The target is CoA pyrophosphatase from a Gemmatimonadota bacterium.

Target sequence: MAGVLRPPGRDETTDPRLGDCELLVIRRASSRRDPWSGQMALPGGRLDPADAGLVAAAVRETMEETGVDLVADGTLLGRIEAMRPLGVRIPTISIWPFVFQVDSRAVARVASPEVASVYWFPVKALLDPANRGTYPWTYGGVVRRFPCIRLEGRVIWGLTYRILTRLFEVAAAG

Starting minibinder, 74 residues: GYDDLVEKLEDSLFMLMLFGDNNPDYKKLAAVEFEVEYEGEILTIRVPLGPDKTKEDIIIEHLRQMDEYFEMFQ

A model of the two together, with the target as the first chain:
């Protein structure tokens, strides 16, 4: 999966701060087979069982889902480990967001039937404690509350919330 | 501390949800098992699978087991 940062529409002479960028986020299309149906996610959100070729997979899936061409228009900044697999009885599943920077004029669109909408969210807003809250998730008659980010009428919770929290924790180090 | 346990068990739940999405033939497996380390102990959540288990059944069972650990360590 890909953390795609778009800097503000400034000239090329200034390195943007993370807090001045926008992050590409998608809303997944609804599906009865997917407990993540309609969830906010990073593009290229399918977990791969192996590390080999993961950057290429994130690039391909981002293009397929949003039309953003990370080969032509992106610069790979690095990788973070957001979550580790926990189970012994399933294939290893690792979540390795690759962080890219794109031009300030980059445009994203809905480019796959698995995507309902695309967003460029200000990183400053994603980090703002005023946007933190709890999300009442209801499933099978059970209500459980999870931490979330609420922004522009959307709720970022669950796996995506953990990934973003980790991404910003690493970026703030130092 | 307890917040670390909560986070780890929530992550286990999120991984279970993702497992079902990436493994459409999960009903052919007898179970899926997650291990969580907490304060030097290995906590296990084992969720039975099979042709008679829905995604809802699997998720509710994980929720039940994580709540048992919350009661145990609160």
């Amino acid at each position: 999966m890909a953390g795609v940062l778009r800097p503000p529409g400034r000239d090329e002479t200034t390195d943007p701060r993370l807090g001045d960028c926008e992050l590409l986020v998608i809303r997944r299309a609804s599906s009865r087979r997917d407990p993540w149906s309609g969830q906010m996610a990073l593009p290229g959100g399918r977990l791969d069982p192996a590390d080999a070729g993961l950057v290429a997979a994130a690039v391909r899936e981002t293009m397929e889902e949003t039309g953003v061409d990370l080969v032509a228009d992106g610069t790979l900044l690095g990788r973070i480990e957001a979550m580790r697999p926990l189970g012994v009885r399933i294939p290893t599943i690792s979540i390795w967001p690759f962080v890219f920077q794109v031009d300030s004029r980059a445009v994203a669109r809905v480019a796959s039937p698995e995507v309902a909408s695309v967003y460029w969210f200000p990183v400053k807003a994603l980090l703002d404690p005023a946007n933190r809250g709890t999300y009442p998730w209801t499933y099978g008659g059970v209500v459980r509350r999870f931490p979330c980010i609420r922004l522009e009428g959307r709720v970022i919770w669950g796996l995506t919330y953990r990934i973003l929290t980790r991404l910003f924790e690493v970026a703030a180090a130092g | 501390g307890y917040d670390d346990l909560v986070e780890k068990l929530e992550d286990s739940l999120f991984m279970l949800m993702l497992f079902g999405d990436n493994n459409p033939d999960y009903k052919k497996l007898a179970a899926v098992e997650f291990e969580v380390e907490y304060e030097g102990e290995i906590l296990t959540i084992r969720v039975p699978l099979g042709p008679d288990k829905t995604k809802e059944d699997i998720i509710i069972e994980h929720l039940r087991q994580m709540d048992e650990y919350f009661e145990m360590f609160q």

The site on the target combines hydrophobic residues (Trp36, Met83, Ile93, Tyr139, Phe146, Leu159) with the positively charged Arg144 and Arg162. The binder meets it with two helices and a strand. All structures and outcomes here come from computation, not experiment. Each trial is compared with the baseline, the best design so far.

## Trial 1

Binder Asp21 rests against target Pro35, near the like-charged Asp34, while binder Met66 grazes target Arg144. What happens to binding with asparagine in place of Asp21 and leucine in place of Met66?

Binding probably deteriorates. The complex cannot be modelled reliably, so contacts explain nothing, and neither mutation can be singled out.

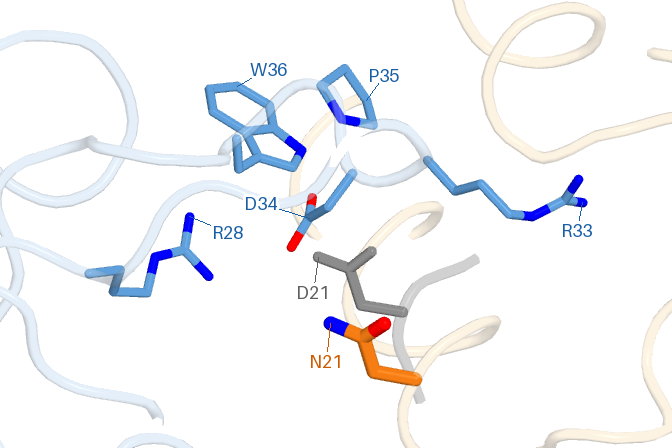
Asparagine (orange) in place of binder Asp21 (gray), with target Arg28, Asp34, Pro35 and Trp36 (blue). The close-ups each come from a single predicted structure, whose polar contacts are dashed; some don't hold up in repeat predictions, and the text doesn't count them.

## Trial 2

Leu63, on the binder's second helix, lies against target Arg144. Is complex formation favoured or disfavoured by glutamine in place of Leu63?

Strongly disfavoured, the prediction says, and no dependable arrangement emerges. A polar amide may be a poor substitute for leucine's compact hydrophobic surface.

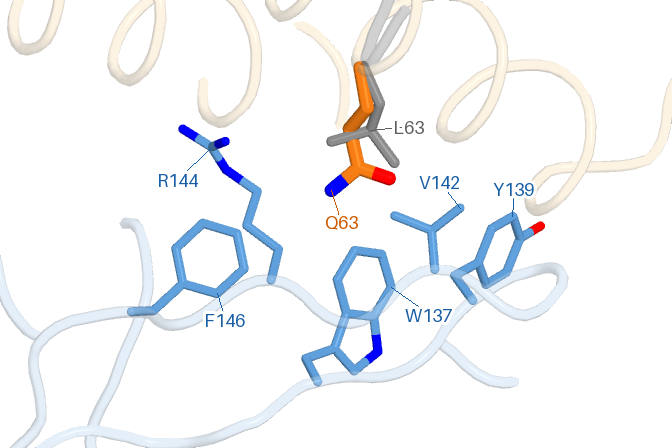
Glutamine in place of binder Leu63, with target Trp137, Val142 and Arg144.

## Trial 3

Further along that helix, Phe70 only brushes target Arg144. Weaker or stronger: the binder with glutamate in place of Phe70?

Stronger, as modelled. Glu70 forms a salt bridge with target Arg144, as does binder Glu10, suggesting that this arginine is better served by negative charge than by a loosely placed ring. This design becomes the baseline.

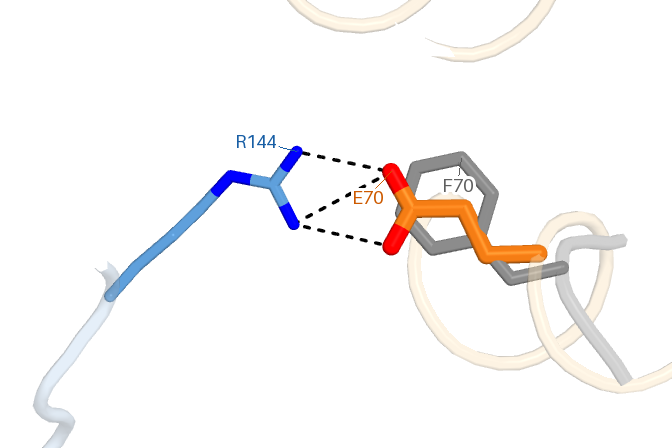
Glutamate in place of binder Phe70, with target Arg144.

## Trial 4

Gly20, in the binder's first helix, has no lasting target contact, while its loop residue Leu29 touches target Ile90. What happens to binding with leucine in place of Gly20 and alanine in place of Leu29?

Binding probably improves, and both mutations are carried forward. Neither new residue holds a target contact, leaving the gain unexplained. Replacing glycine may steady the helix, but neither mutation is tested alone.

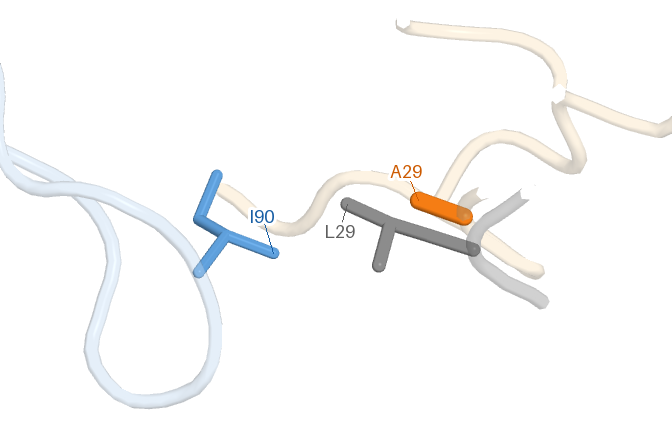
Alanine in place of binder Leu29, with target Ile90.

## Trial 5

On the binder's second helix, Glu56 meets target Tyr139 and Gly140, and Met66 skims target Arg144. Is complex formation favoured or disfavoured by aspartate in place of Glu56 and glycine in place of Met66?

Heavily disfavoured in the model. Asp56 hydrogen-bonds to target Tyr139, Gly66 makes no stable contact, and binder Glu10 loses its bridge to target Arg144. Both replacements are poorer helix formers, which may unsettle this helix.

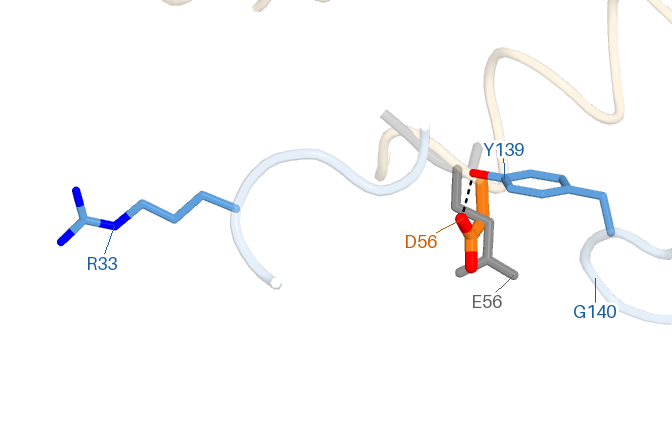
Aspartate in place of binder Glu56, with target Tyr139 and Gly140.

## Trial 6

The binder's first-helix residues Glu10 and Asp11 both form salt bridges with target Arg162. Glu10 also bridges target Arg144 and touches Phe146, while Asp11 touches target Met83. Weaker or stronger: the binder with phenylalanine in place of Glu10 and glutamate in place of Asp11?

Much weaker, by prediction, with no trustworthy structure. Removing an acid shared by two arginines is a plausible cause, though the longer side chain at position 11 may contribute.

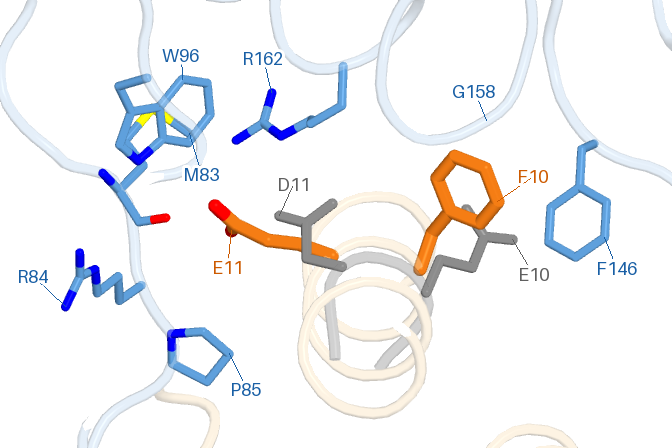
Phenylalanine and glutamate in place of binder Glu10 and Asp11, with target Met83, Phe146 and Arg162.

## Trial 7

Binder Phe19, in the first helix, sits against target Ile93, and binder Met66 hardly reaches target Arg144. What happens to binding with tyrosine in place of each?

Binding probably deteriorates. Tyr19 shifts to target Ile90, Tyr66 leans on target Arg144, and binder Glu10 loses its bridge to that arginine. A hydroxyl in a hydrophobic patch or crowding around the arginine could be responsible.

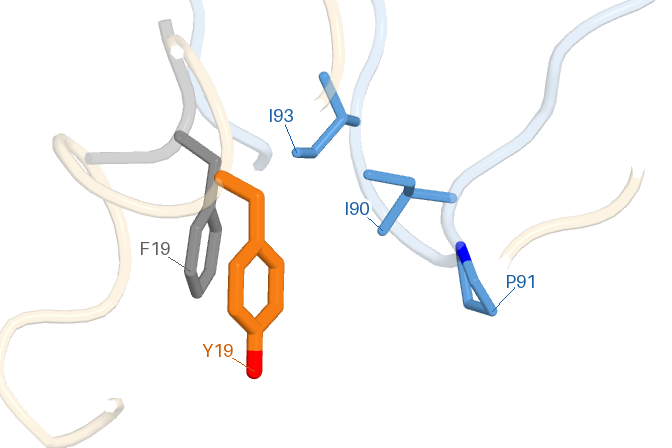
Tyrosine in place of binder Phe19, with target Ile90, Pro91 and Ile93.

## Trial 8

Binder loop residue Asn23 has no regular partner, while second-helix Ile60 covers target Tyr139, Gly140 and Val142. Is complex formation favoured or disfavoured by valine in place of Asn23 and methionine in place of Ile60?

Neither; predicted formation is essentially unaffected, and the baseline stands. Met60 covers the same patch and Val23 merely grazes target Pro49 and Ile93, apparently adding little.

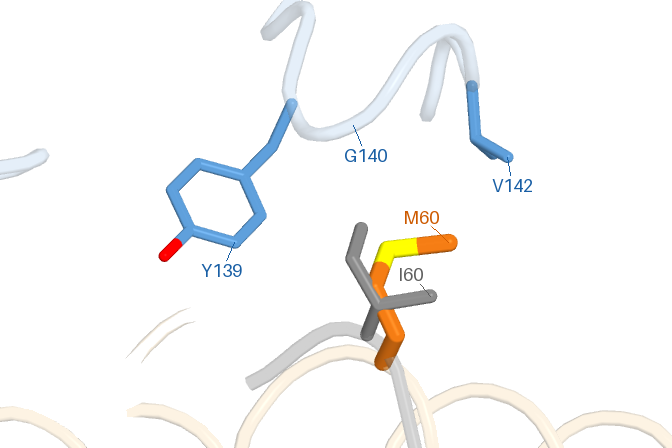
Methionine in place of binder Ile60, with target Tyr139, Gly140 and Val142.

## Trial 9

Met15, on the binder's first helix, nestles among target Met83, Leu86, Ile93 and Ile95. Weaker or stronger: the binder with isoleucine in place of Met15?

Neither, as computed, so Met15 stays. Isoleucine contacts target Met83, Pro85 and Ile93, seemingly an even hydrophobic trade.

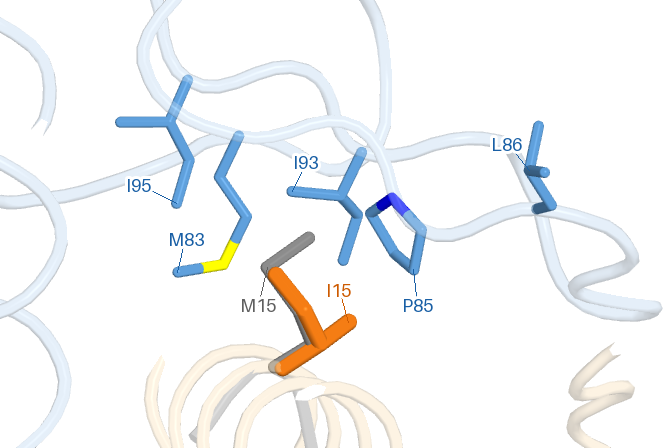
Isoleucine in place of binder Met15, with target Met83, Pro85, Leu86, Ile93 and Ile95.

## Trial 10

Binder Ile60 still lies over target Tyr139, Gly140 and Val142. What happens to binding with leucine in place of Ile60?

Binding probably stays level, and the baseline is unchanged. Leucine keeps the same partners, suggesting that this patch is indifferent to side-chain branching.

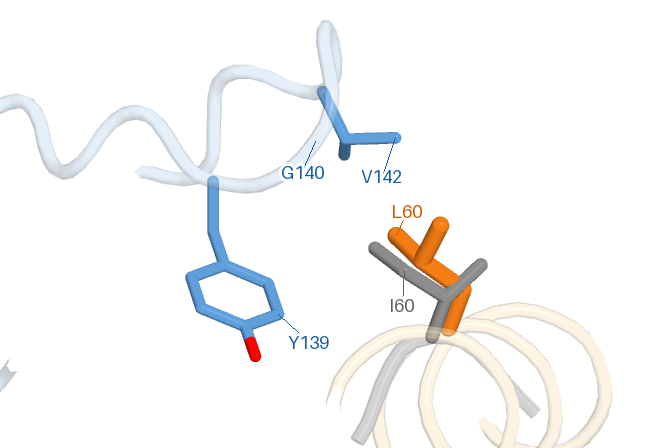
Leucine in place of binder Ile60, with target Tyr139, Gly140 and Val142.

## Trial 11

Binder Glu56 adjoins target Tyr139 and Gly140. Is complex formation favoured or disfavoured by isoleucine in place of Glu56?

Neither is expected, and Glu56 remains. Isoleucine still touches target Tyr139, so negative charge appears dispensable here.

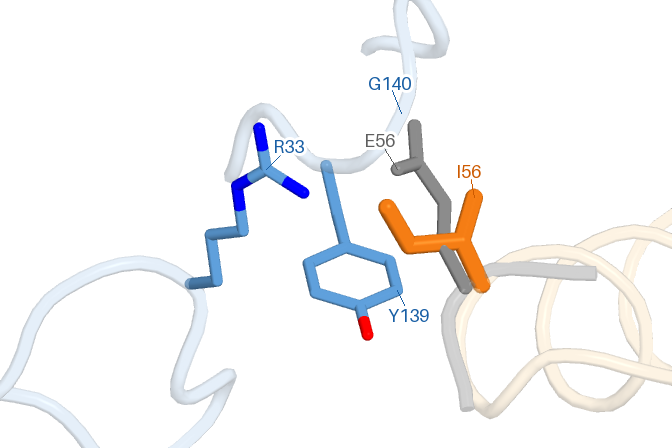
Isoleucine in place of binder Glu56, with target Tyr139 and Gly140.

## Trial 12

Leu18, on the binder's first helix, contacts target Leu47, Ile95 and Leu159, while binder Ile60 covers the patch around target Tyr139. Weaker or stronger: the binder with tyrosine in place of Leu18 and leucine in place of Ile60?

Stronger, by prediction, and both enter the baseline. Tyr18 fits against target Ile93, Ile95 and Leu159, and Leu60 retains its patch. Since Leu60 alone is neutral, the gain likely comes from tyrosine, whose larger ring may fill the space better.

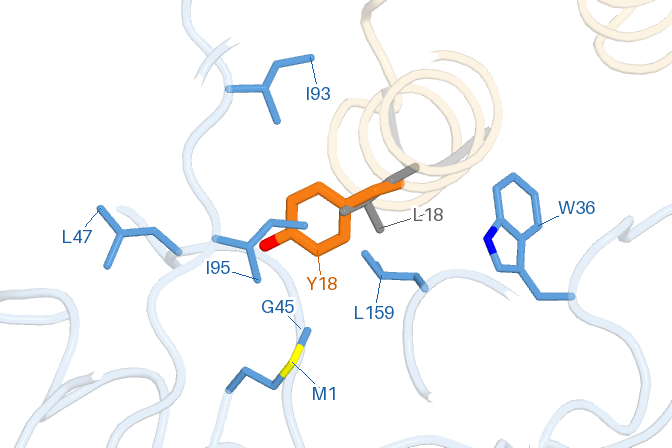
Tyrosine in place of binder Leu18, with target Leu47, Ile93, Ile95 and Leu159.

## Trial 13

In this baseline, binder Met15 touches target Met83, Ile93 and Ile95. What happens to binding now with isoleucine in place of Met15?

Binding probably stays level, and methionine is retained. Isoleucine exchanges target Ile95 for Pro85, again suggesting that either hydrophobic shape serves.

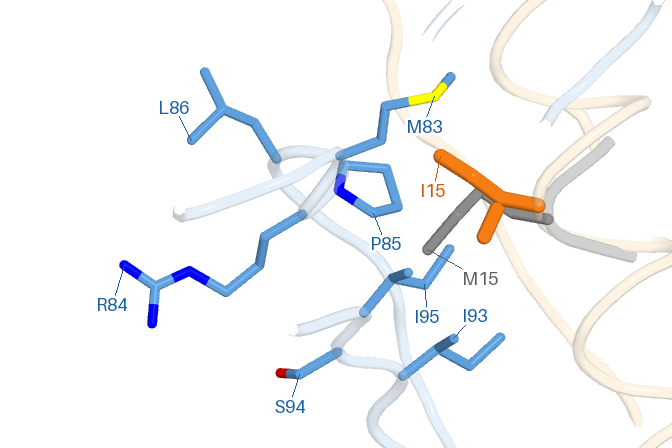
Isoleucine in place of binder Met15, with target Met83, Pro85, Ile93 and Ile95.

## Trial 14

Glu33, on the binder's strand, lies alongside target Arg89, and binder Glu70 pairs with target Arg144. Is complex formation favoured or disfavoured by glutamine in place of each?

Disfavoured, according to the model. Gln33 only skims target Gly87 through Arg89, Gln70 has no steady partner, and binder Glu10 also loses its bridge to target Arg144. Lost charge pairing is the likely cost, though each mutation's share is unknown.

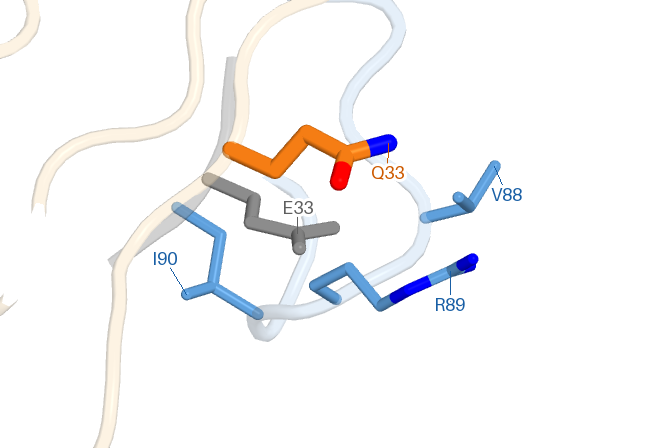
Glutamine in place of binder Glu33, with target Val88, Arg89 and Ile90.

## Trial 15

Binder Asp21 now forms a salt bridge with target Arg28 and touches Trp36, still near Asp34. Binder Leu63 rests on target Trp137. Weaker or stronger: the binder with glutamine in place of Asp21 and tyrosine in place of Leu63?

Weaker, as modelled. Gln21 keeps only target Trp36, while Tyr63 moves against target Val142 and Arg144, and binder Glu10 loses its bridge to that arginine. The bulky ring may disturb the charge network, but its effect is not isolated.

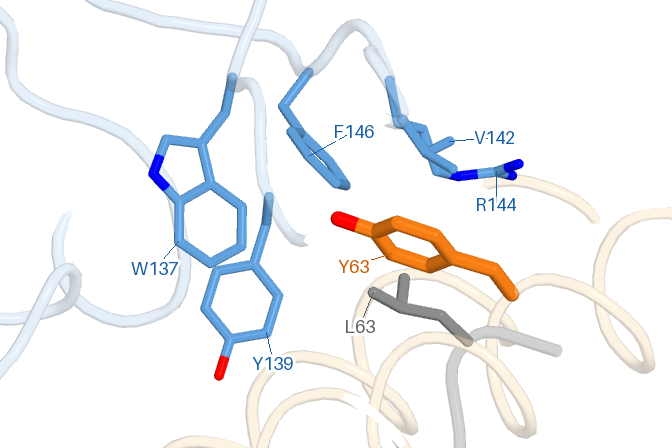
Tyrosine in place of binder Leu63, with target Trp137, Val142 and Arg144.

## Trial 16

Binder Asp21 sits by target Arg28, Asp34 and Trp36, and binder Leu60 by target Tyr139, Gly140 and Val142. What happens to binding with methionine in place of Asp21 and alanine in place of Leu60?

Binding probably stays level, so neither is kept. Met21 lies against target Arg28 and Trp36, Ala60 loses the patch, and binder Lys55 gains a salt bridge with target Asp34. Gains and losses may cancel, or both positions may be tolerant.

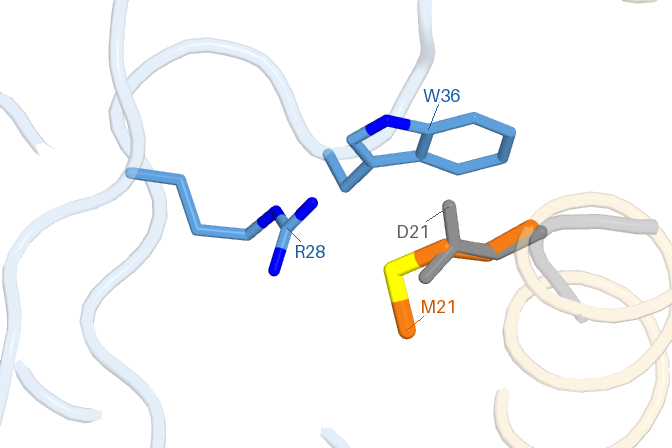
Methionine in place of binder Asp21, with target Arg28 and Trp36.

## What this target wants

The best design comes from trial 12 and is predicted to bind far better than the start. It carries Tyr18, Leu20, Ala29, Leu60 and Glu70.

Final sequence: GYDDLVEKLEDSLFMLMYFLDNNPDYKKAAAVEFEVEYEGEILTIRVPLGPDKTKEDIILEHLRQMDEYEEMFQ

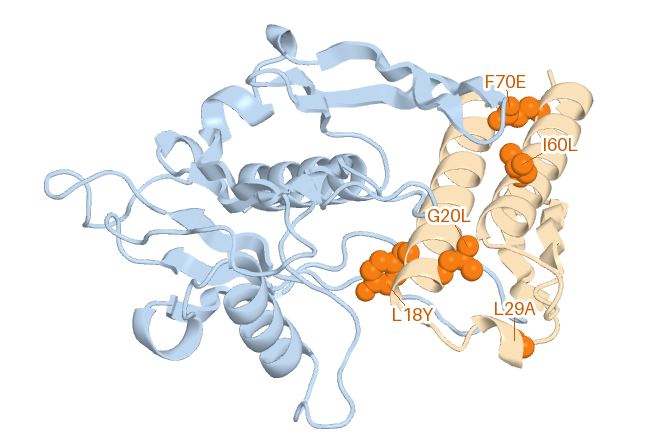
The final complex, with the target pale blue, the binder pale orange and side chains that differ from the start as orange spheres.

The predictions favour acids at binder positions 7, 10 and 11 facing target Arg162, and at 10, 67 and 70 facing target Arg144. They also favour a hydrophobic face on the binder's first helix: Phe14 against target Phe146 and Leu159, methionine or isoleucine at 15, and aromatic Tyr18 and Phe19 around target Ile93. Leucine is preferred at binder position 63, and Leu20 with Ala29 helps as a pair. Position 60 accepts several nonpolar side chains, and 56 accepts glutamate or isoleucine.

The predictions argue against glutamine at binder position 63. Less certainly, because the evidence comes from paired mutations, they discourage neutralising the acids around target Arg144 and Arg162, crowding Arg144 with tyrosine, replacing binder Met66, or putting poor helix formers in the second helix.